Shaping a minibinder for a malectin domain

An arginine, long and positively charged, sits on a strand of the target, a malectin domain-containing protein from Actinosynnema sp. ALI-1.44. Nearby are a leucine, several alanines and a loop asparagine. The binder has 76 residues, arranged mainly in two helices. Every structure and outcome here comes from computer prediction, and none has been measured in a laboratory.

Target sequence: MVVPKTRVGFDSGGTGGVDALGDTWSPDQAYSTGGAGWLGQSSKPVSTTESISGTGEQAHYQTQREGAYEYRFDGLGKGTYQVELNYAELGWTDPNARLFDVIIEGKLVTPALDVAGEVGGFAALATSQFVQVDDGQLNIRFVSRAGAPIVNGVRVTERPDK

Starting binder: DNLLFESEEERREYLKNRLEFYQGIYRFIHKEFKKVKRKMRRSGSVSKEDEEILEILEAMKALVGAIIDVINELLR

Computed backbone of the complex, before any changes:
């Protein structure tokens, strides 16, 4: 089955917008069957007006989804996908206060992520991974180790060149 | 609900308290792990003793992490 190329980005905790490269980020949304979005009954949006160092995308990094255990994407053609995860620690917490594992398609890609420990509070941390999707669904899991997980942006891009 | 001797509210509170307990332990072990990693980077060398300590700390993190995993599943 041939499917269109996929590029879906969520402005986690936020209402979306267009970034400096002209790419659209969709408003955050809960997952429903056949679609894409977050899962986690205790999750909530969090926002700040504080400046975020290390980025020109202030509005994007100033909102986040806190407490979701997964972002899930249905309806993906088989192939290689790039998963971009954007973070900023918006809580005033000590390093090690918030720790979570990031698991993409069942593979532990980042153990015990400590955003504040990596880049400090109110600072952008962007990550990118390539994954294979075979069953039409991409699962990005956030497993709490201490505190609640956070994410500010989640983008999935079909990469047949990889 | 088929829980004869506890309410859902009591069950969730109990599990959240246990989660906080094990998350505290995980945080402590992880903090010790990072101290050893920082020491190795500052010294510019990898000692046998430090490698052995890291293995022990990784095993402890895996054990406590498994407990946290079970509690997280029960709270979903």
């Amino acid at each position: 089955m041939v499917v269109p190329k996929t590029r879906v980005g969520f402005d986690s905790g936020g209402t979306g917008g267009v970034d400096a490269l002209g790419d659209t980020w969709s408003p955050d949304q809960a997952y429903s069957t056949g679609g894409a979005g977050w899962l986690g009954q205790s999750s909530k949006p969090v926002s700040t007006t504080e400046s975020i160092s290390g980025t020109g995308e202030q509005a994007h990094y100033q909102t986040q989804r806190e407490g979701a255990y997964e972002y899930r994407f249905d309806g993906l053609g088989k192939g290689t996908y790039q998963v971009e995860l954007n973070y900023a620690e918006l809580g005033w917490t000590d390093p090690n206060a918030r720790l979570f594992d990031v698991i993409i398609e069942g593979k532990l890609v980042t153990p015990a992520l400590d955003v504040a420990g990596e880049v400090g509070g109110f600072a952008a941390l962007a990550t990118s991974q390539f994954v294979q999707v075979d069953d039409g669904q991409l699962n990005i899991r956030f497993v709490s180790r201490a505190g609640a997980p956070i994410v500010n942006g989640v983008r999935v891009t079909e990469r047949p060149d990889k | 609900d088929n829980l004869l001797f506890e309410s859902e509210e009591e069950r969730r509170e109990y599990l959240k308290n246990r989660l906080e307990f094990y998350q505290g332990i995980y945080r402590f072990i992880h903090k010790e792990f990072k101290k050893v990693k920082r020491k190795m980077r500052r010294s510019g060398s990898v000692s046998k003793e430090d490698e052995e300590i890291l293995e022990i700390l990784e095993a402890m993190k895996a054990l406590v992490g498994a407990i946290i995993d079970v509690i997280n599943e029960l709270l979903r």

What does R12K/H30F/D69A do to the starting design? It ranks lower. The substitutions shorten a basic side chain and replace a histidine with phenylalanine on the first helix, and remove an acid from the second. Neither design docks convincingly, so contacts cannot explain the difference.

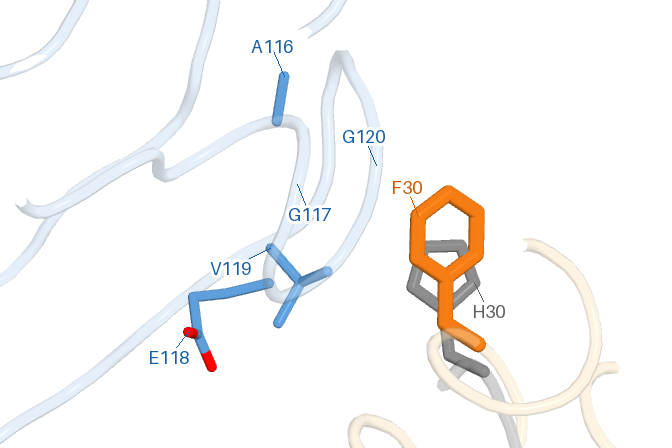
H30F near target Ala116 to Gly120, with the old binder overlaid on the new pose; the old side chain is gray, the new one orange and target residues blue. The close-ups each come from a single predicted structure, whose polar contacts are dashed; only those that persist from model to model count as bonds in the text.

How does the starting design fare with R76Y, which trades the binder's terminal arginine for an aromatic ring? Predicted binding is reduced. Again neither placement is reliable enough to supply a reason.

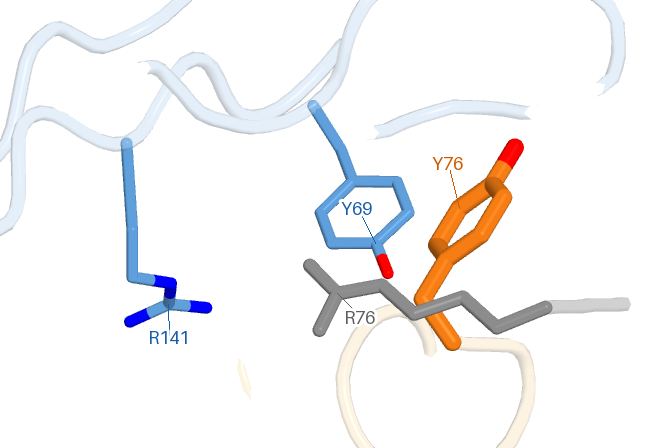
R76Y with target Tyr69 and Arg141.

What about Q23E/Y26F/M60L? Predicted affinity rises sharply, and this becomes the best design so far. The binder now takes up a well-defined position. On its first helix, Glu23 lies against target Ala146 and hydrogen bonds to the backbone of Gly147. Phe26 rests on target Leu99, Ala112 and Arg145, a largely nonpolar patch that plausibly suits a ring without a hydroxyl. Leu60, on the second helix, makes no lasting contact with the target. All three substitutions carry forward, and their separate contributions are unknown.

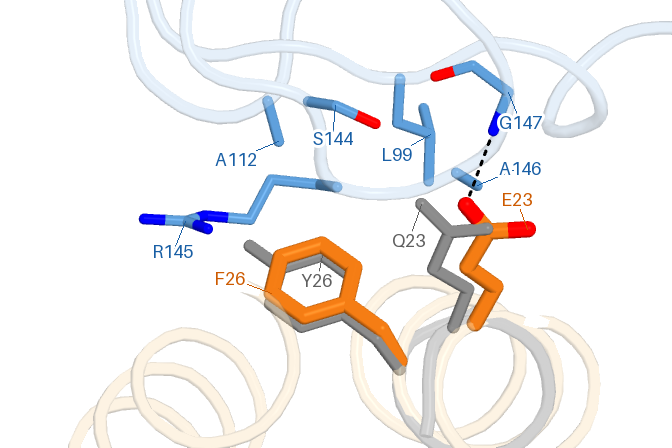
Q23E and Y26F with target Leu99, Ala112 and Ser144 to Gly147.

What follows from adding K61M on the second helix? Predicted binding is improved, and the substitution is kept. Neither lysine nor methionine touches the target consistently here. Elsewhere, binder His30 gains a hydrogen bond to target Asn96 while binder Lys34 loses its own. The uncharged methionine may subtly adjust how the helices sit, though the contacts do not establish this.

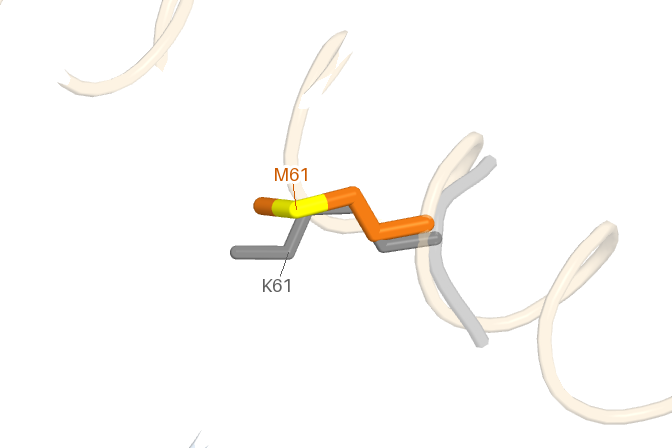
K61M, with no target residue close enough to draw.

Where does F26Y/R27K/K31V rank against this new best design so far? Far lower, and the docking becomes uncertain. Phe26 regains a hydroxyl beside target Leu99 and Ala112, and Lys31, which only grazes Asn96, becomes valine. Binder Arg27 normally lies against target Asn96, Ala97 and Ala146, hydrogen bonding to the backbone of Asn96 and Ala97. Lysine keeps its charge but has less reach and fewer ways to donate hydrogen bonds. Any of these changes could contribute.

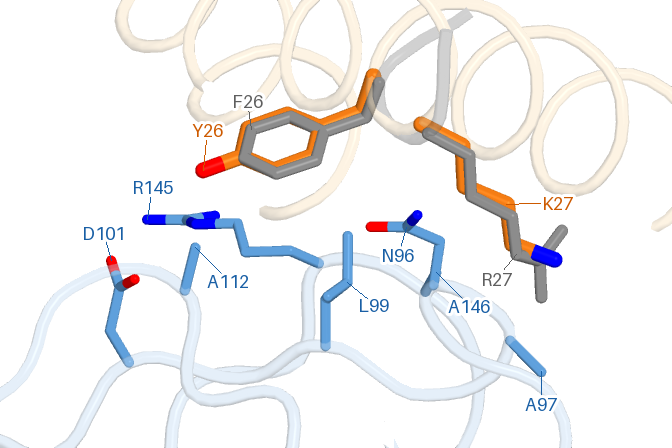
R27K and F26Y with target Asn96, Ala97, Leu99, Ala112, Arg145 and Ala146.

Does V46A, in the loop between the binder's helices, matter? Predicted binding is essentially unchanged. Neither side chain engages the target steadily, which probably explains the tolerance, and Val46 stays.

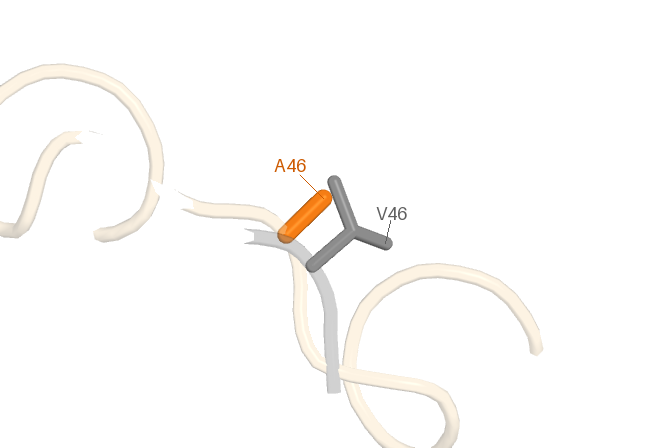
V46A, with no target residue within drawing range.

How does the interface take E23Y/F26L/I68K? Predicted affinity falls steeply, leaving no dependable binding position. Tyrosine replaces the acid beside target Gly147, and leucine replaces the ring on Leu99. Ile68, on the binder's second helix, normally leans on target Arg145, so lysine there could bring like charges together. The trial cannot separate these effects.

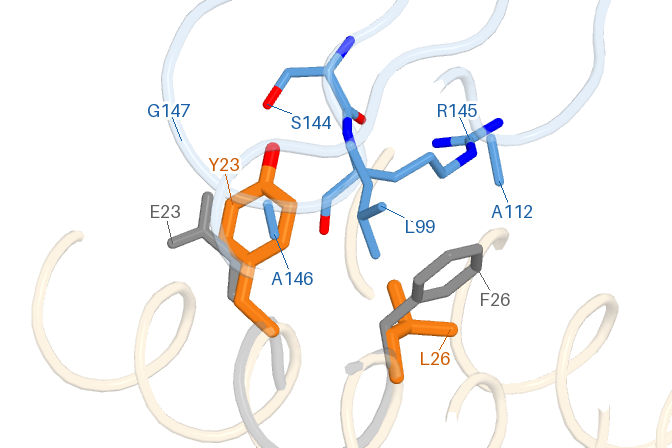
E23Y and F26L, overlaid on the earlier pose, with target Leu99, Ala112 and Ser144 to Gly147.

What happens with R27N alone? The design ranks far lower and has no clear seat on the target. Asparagine can form hydrogen bonds, but it is short and neutral. It probably cannot reach the backbone of target Asn96 and Ala97 while also covering Ala146, as arginine does.

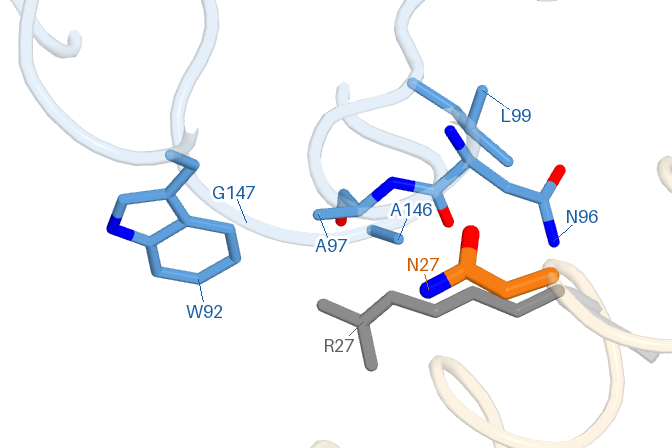
R27N, overlaid on the earlier pose, with target Trp92, Asn96, Ala97 and Ala146.

And E23D, which keeps the charge and removes one methylene group? Predicted binding is greatly reduced, and the placement becomes unreliable. Glutamate's extra length seems to let it lie along target Ala146 and still meet the backbone of Gly147. Negative charge alone is not enough.

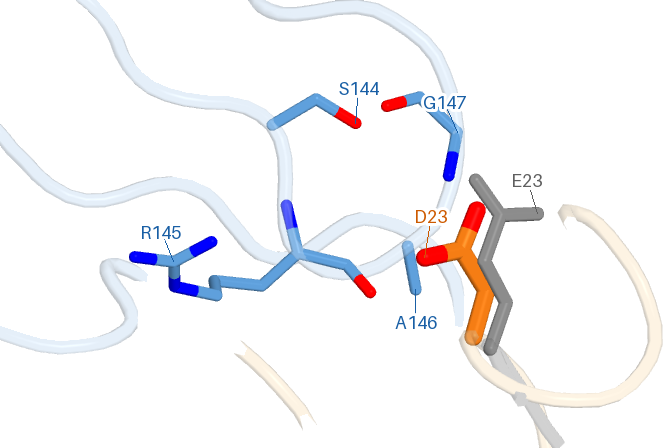
E23D, overlaid on the earlier pose, with target Ser144 to Gly147.

What is the effect of K31R/D69L/R76L? Predicted affinity drops a long way, with no settled complex. In the best design so far, Lys31 and Arg76 only brush target Asn96 and Tyr69, respectively, whereas binder Asp69 forms a salt bridge with Arg145. Leucine cannot supply that pairing, making D69L the likeliest cause, although it is not tested alone.

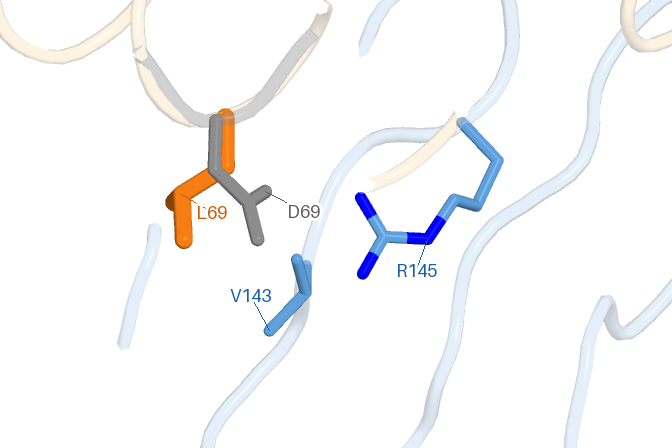
D69L, overlaid on the earlier pose, with target Val143 and Arg145.

How does H30D compare on the first helix? It ranks much lower, and its docking is in doubt. His30 hydrogen bonds to target Asn96 and sets its ring against Leu99. A small, charged aspartate is likely a poor partner for leucine, and it may also be repelled by the nearby target Asp114.

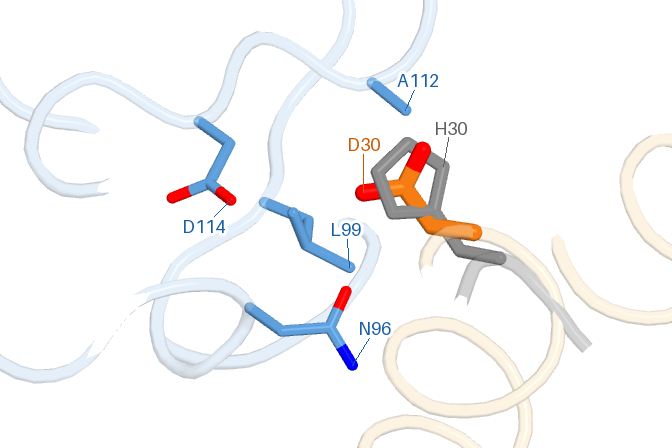
H30D, overlaid on the earlier pose, with target Asn96, Leu99, Ala112 and Asp114.

What comes of R27K/D69E/R76I? Predicted binding is heavily reduced, and no definite arrangement emerges. The charges facing target Asn96 and Arg145 are preserved, but one side chain shortens and the other lengthens, which may misalign their polar contacts. The terminal isoleucine also replaces a light contact with target Tyr69, so no substitution can be singled out.

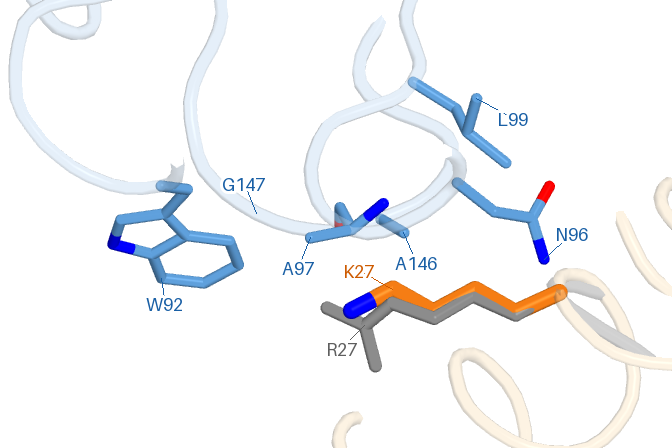
R27K, overlaid on the earlier pose, with target Trp92, Asn96, Ala97 and Ala146.

How does E23K/F26S/R27V turn out? It ranks far lower, without a trustworthy fit. Lysine reverses the charge beside target Gly147, serine offers little to cover Leu99 and Ala112, and valine has no side-chain donors for the backbone of Asn96 and Ala97. Each plausibly removes part of the first helix's grip.

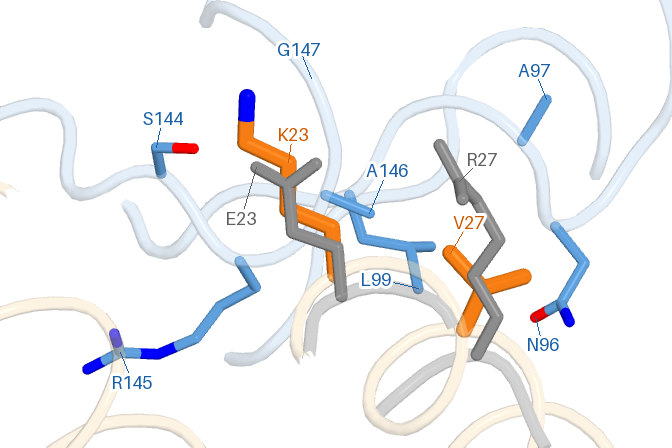
R27V and E23K, overlaid on the earlier pose, with target Asn96, Ala97, Leu99 and Ser144 to Gly147.

What does E23Y do by itself? Predicted affinity falls sharply, and the binder's position is unresolved. A rigid, neutral ring seems unable to reproduce glutamate's fit against target Ala146 and Gly147. This substitution alone could therefore account for the E23Y/F26L/I68K result, which tells us little about the other two.

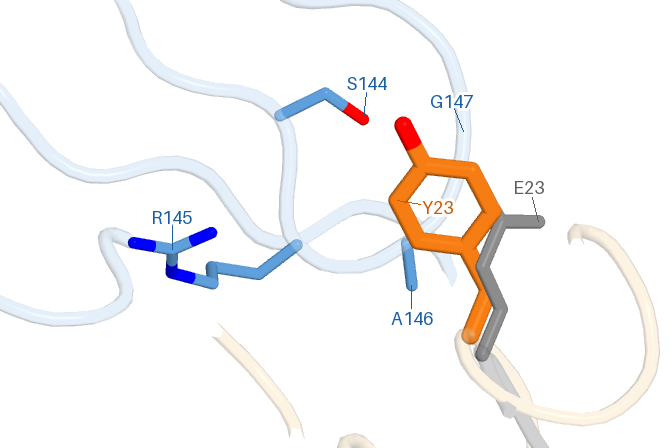
E23Y alone, overlaid on the earlier pose, with target Ser144 to Gly147.

Where does E23Q/F26I/G65F leave the design? Ranked much lower, with doubtful docking. Glutamine restores the starting residue beside target Gly147, keeping the length without the charge, and isoleucine replaces the flat ring on Leu99. Gly65, on the binder's second helix, hydrogen bonds through its backbone to target Arg145, an approach that phenylalanine could obstruct. Their individual effects remain open.

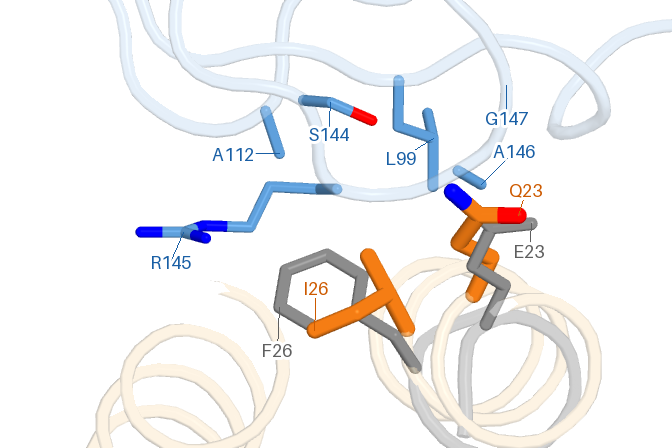
E23Q and F26I, overlaid on the earlier pose, with target Leu99, Ala112 and Ser144 to Gly147.

What does E23K/R27L/H30E bring? Predicted binding is greatly reduced, and no convincing complex forms. The acid at target Gly147 becomes a base, leucine cannot make arginine's side-chain hydrogen bonds to Asn96 and Ala97, and an acid replaces the histidine on Leu99. Single substitutions have shown all three positions to be sensitive, so each may contribute.

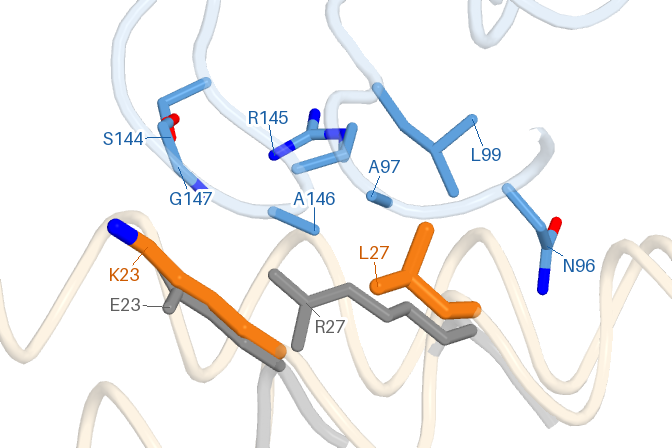
R27L and E23K, overlaid on the earlier pose, with target Asn96, Ala97, Leu99 and Ser144 to Gly147.

The best design overall carries Q23E/Y26F/M60L/K61M. It ranks far higher than the start, and its interface is predicted with confidence.

Final binder: DNLLFESEEERREYLKNRLEFYEGIFRFIHKEFKKVKRKMRRSGSVSKEDEEILEILEALMALVGAIIDVINELLR

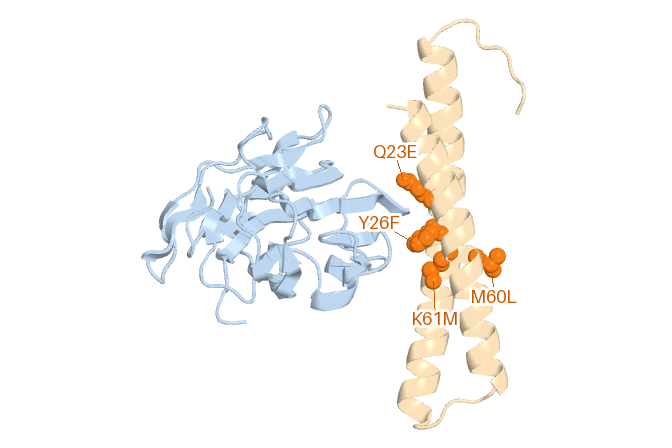
The whole final complex, with the target pale blue, the binder pale orange and side chains that differ from the start as orange spheres.

So what does this target want? On the binder's first helix, the predictions favor Glu23 reaching the backbone of target Gly147, Arg27 hydrogen bonding to Asn96 and Ala97, and His30 spanning Asn96 and Leu99. Single substitutions support each of these choices. Phe26 covers target Leu99, Ala112 and Arg145, though it is only ever changed in combination, and Lys34 adds an untested salt bridge to target Asp114.

On the second helix, the favored design surrounds target Arg145 with a small Gly65, a nonpolar Ile68 and an acidic Asp69, again on evidence from combined substitutions. Away from the interface, methionine is preferred to lysine at binder position 61. The predictions argue against a shorter acid or a bulky ring at position 23, a short neutral side chain at 27 and an acid at 30, and they suggest caution about crowding Arg145 or removing its acidic partner.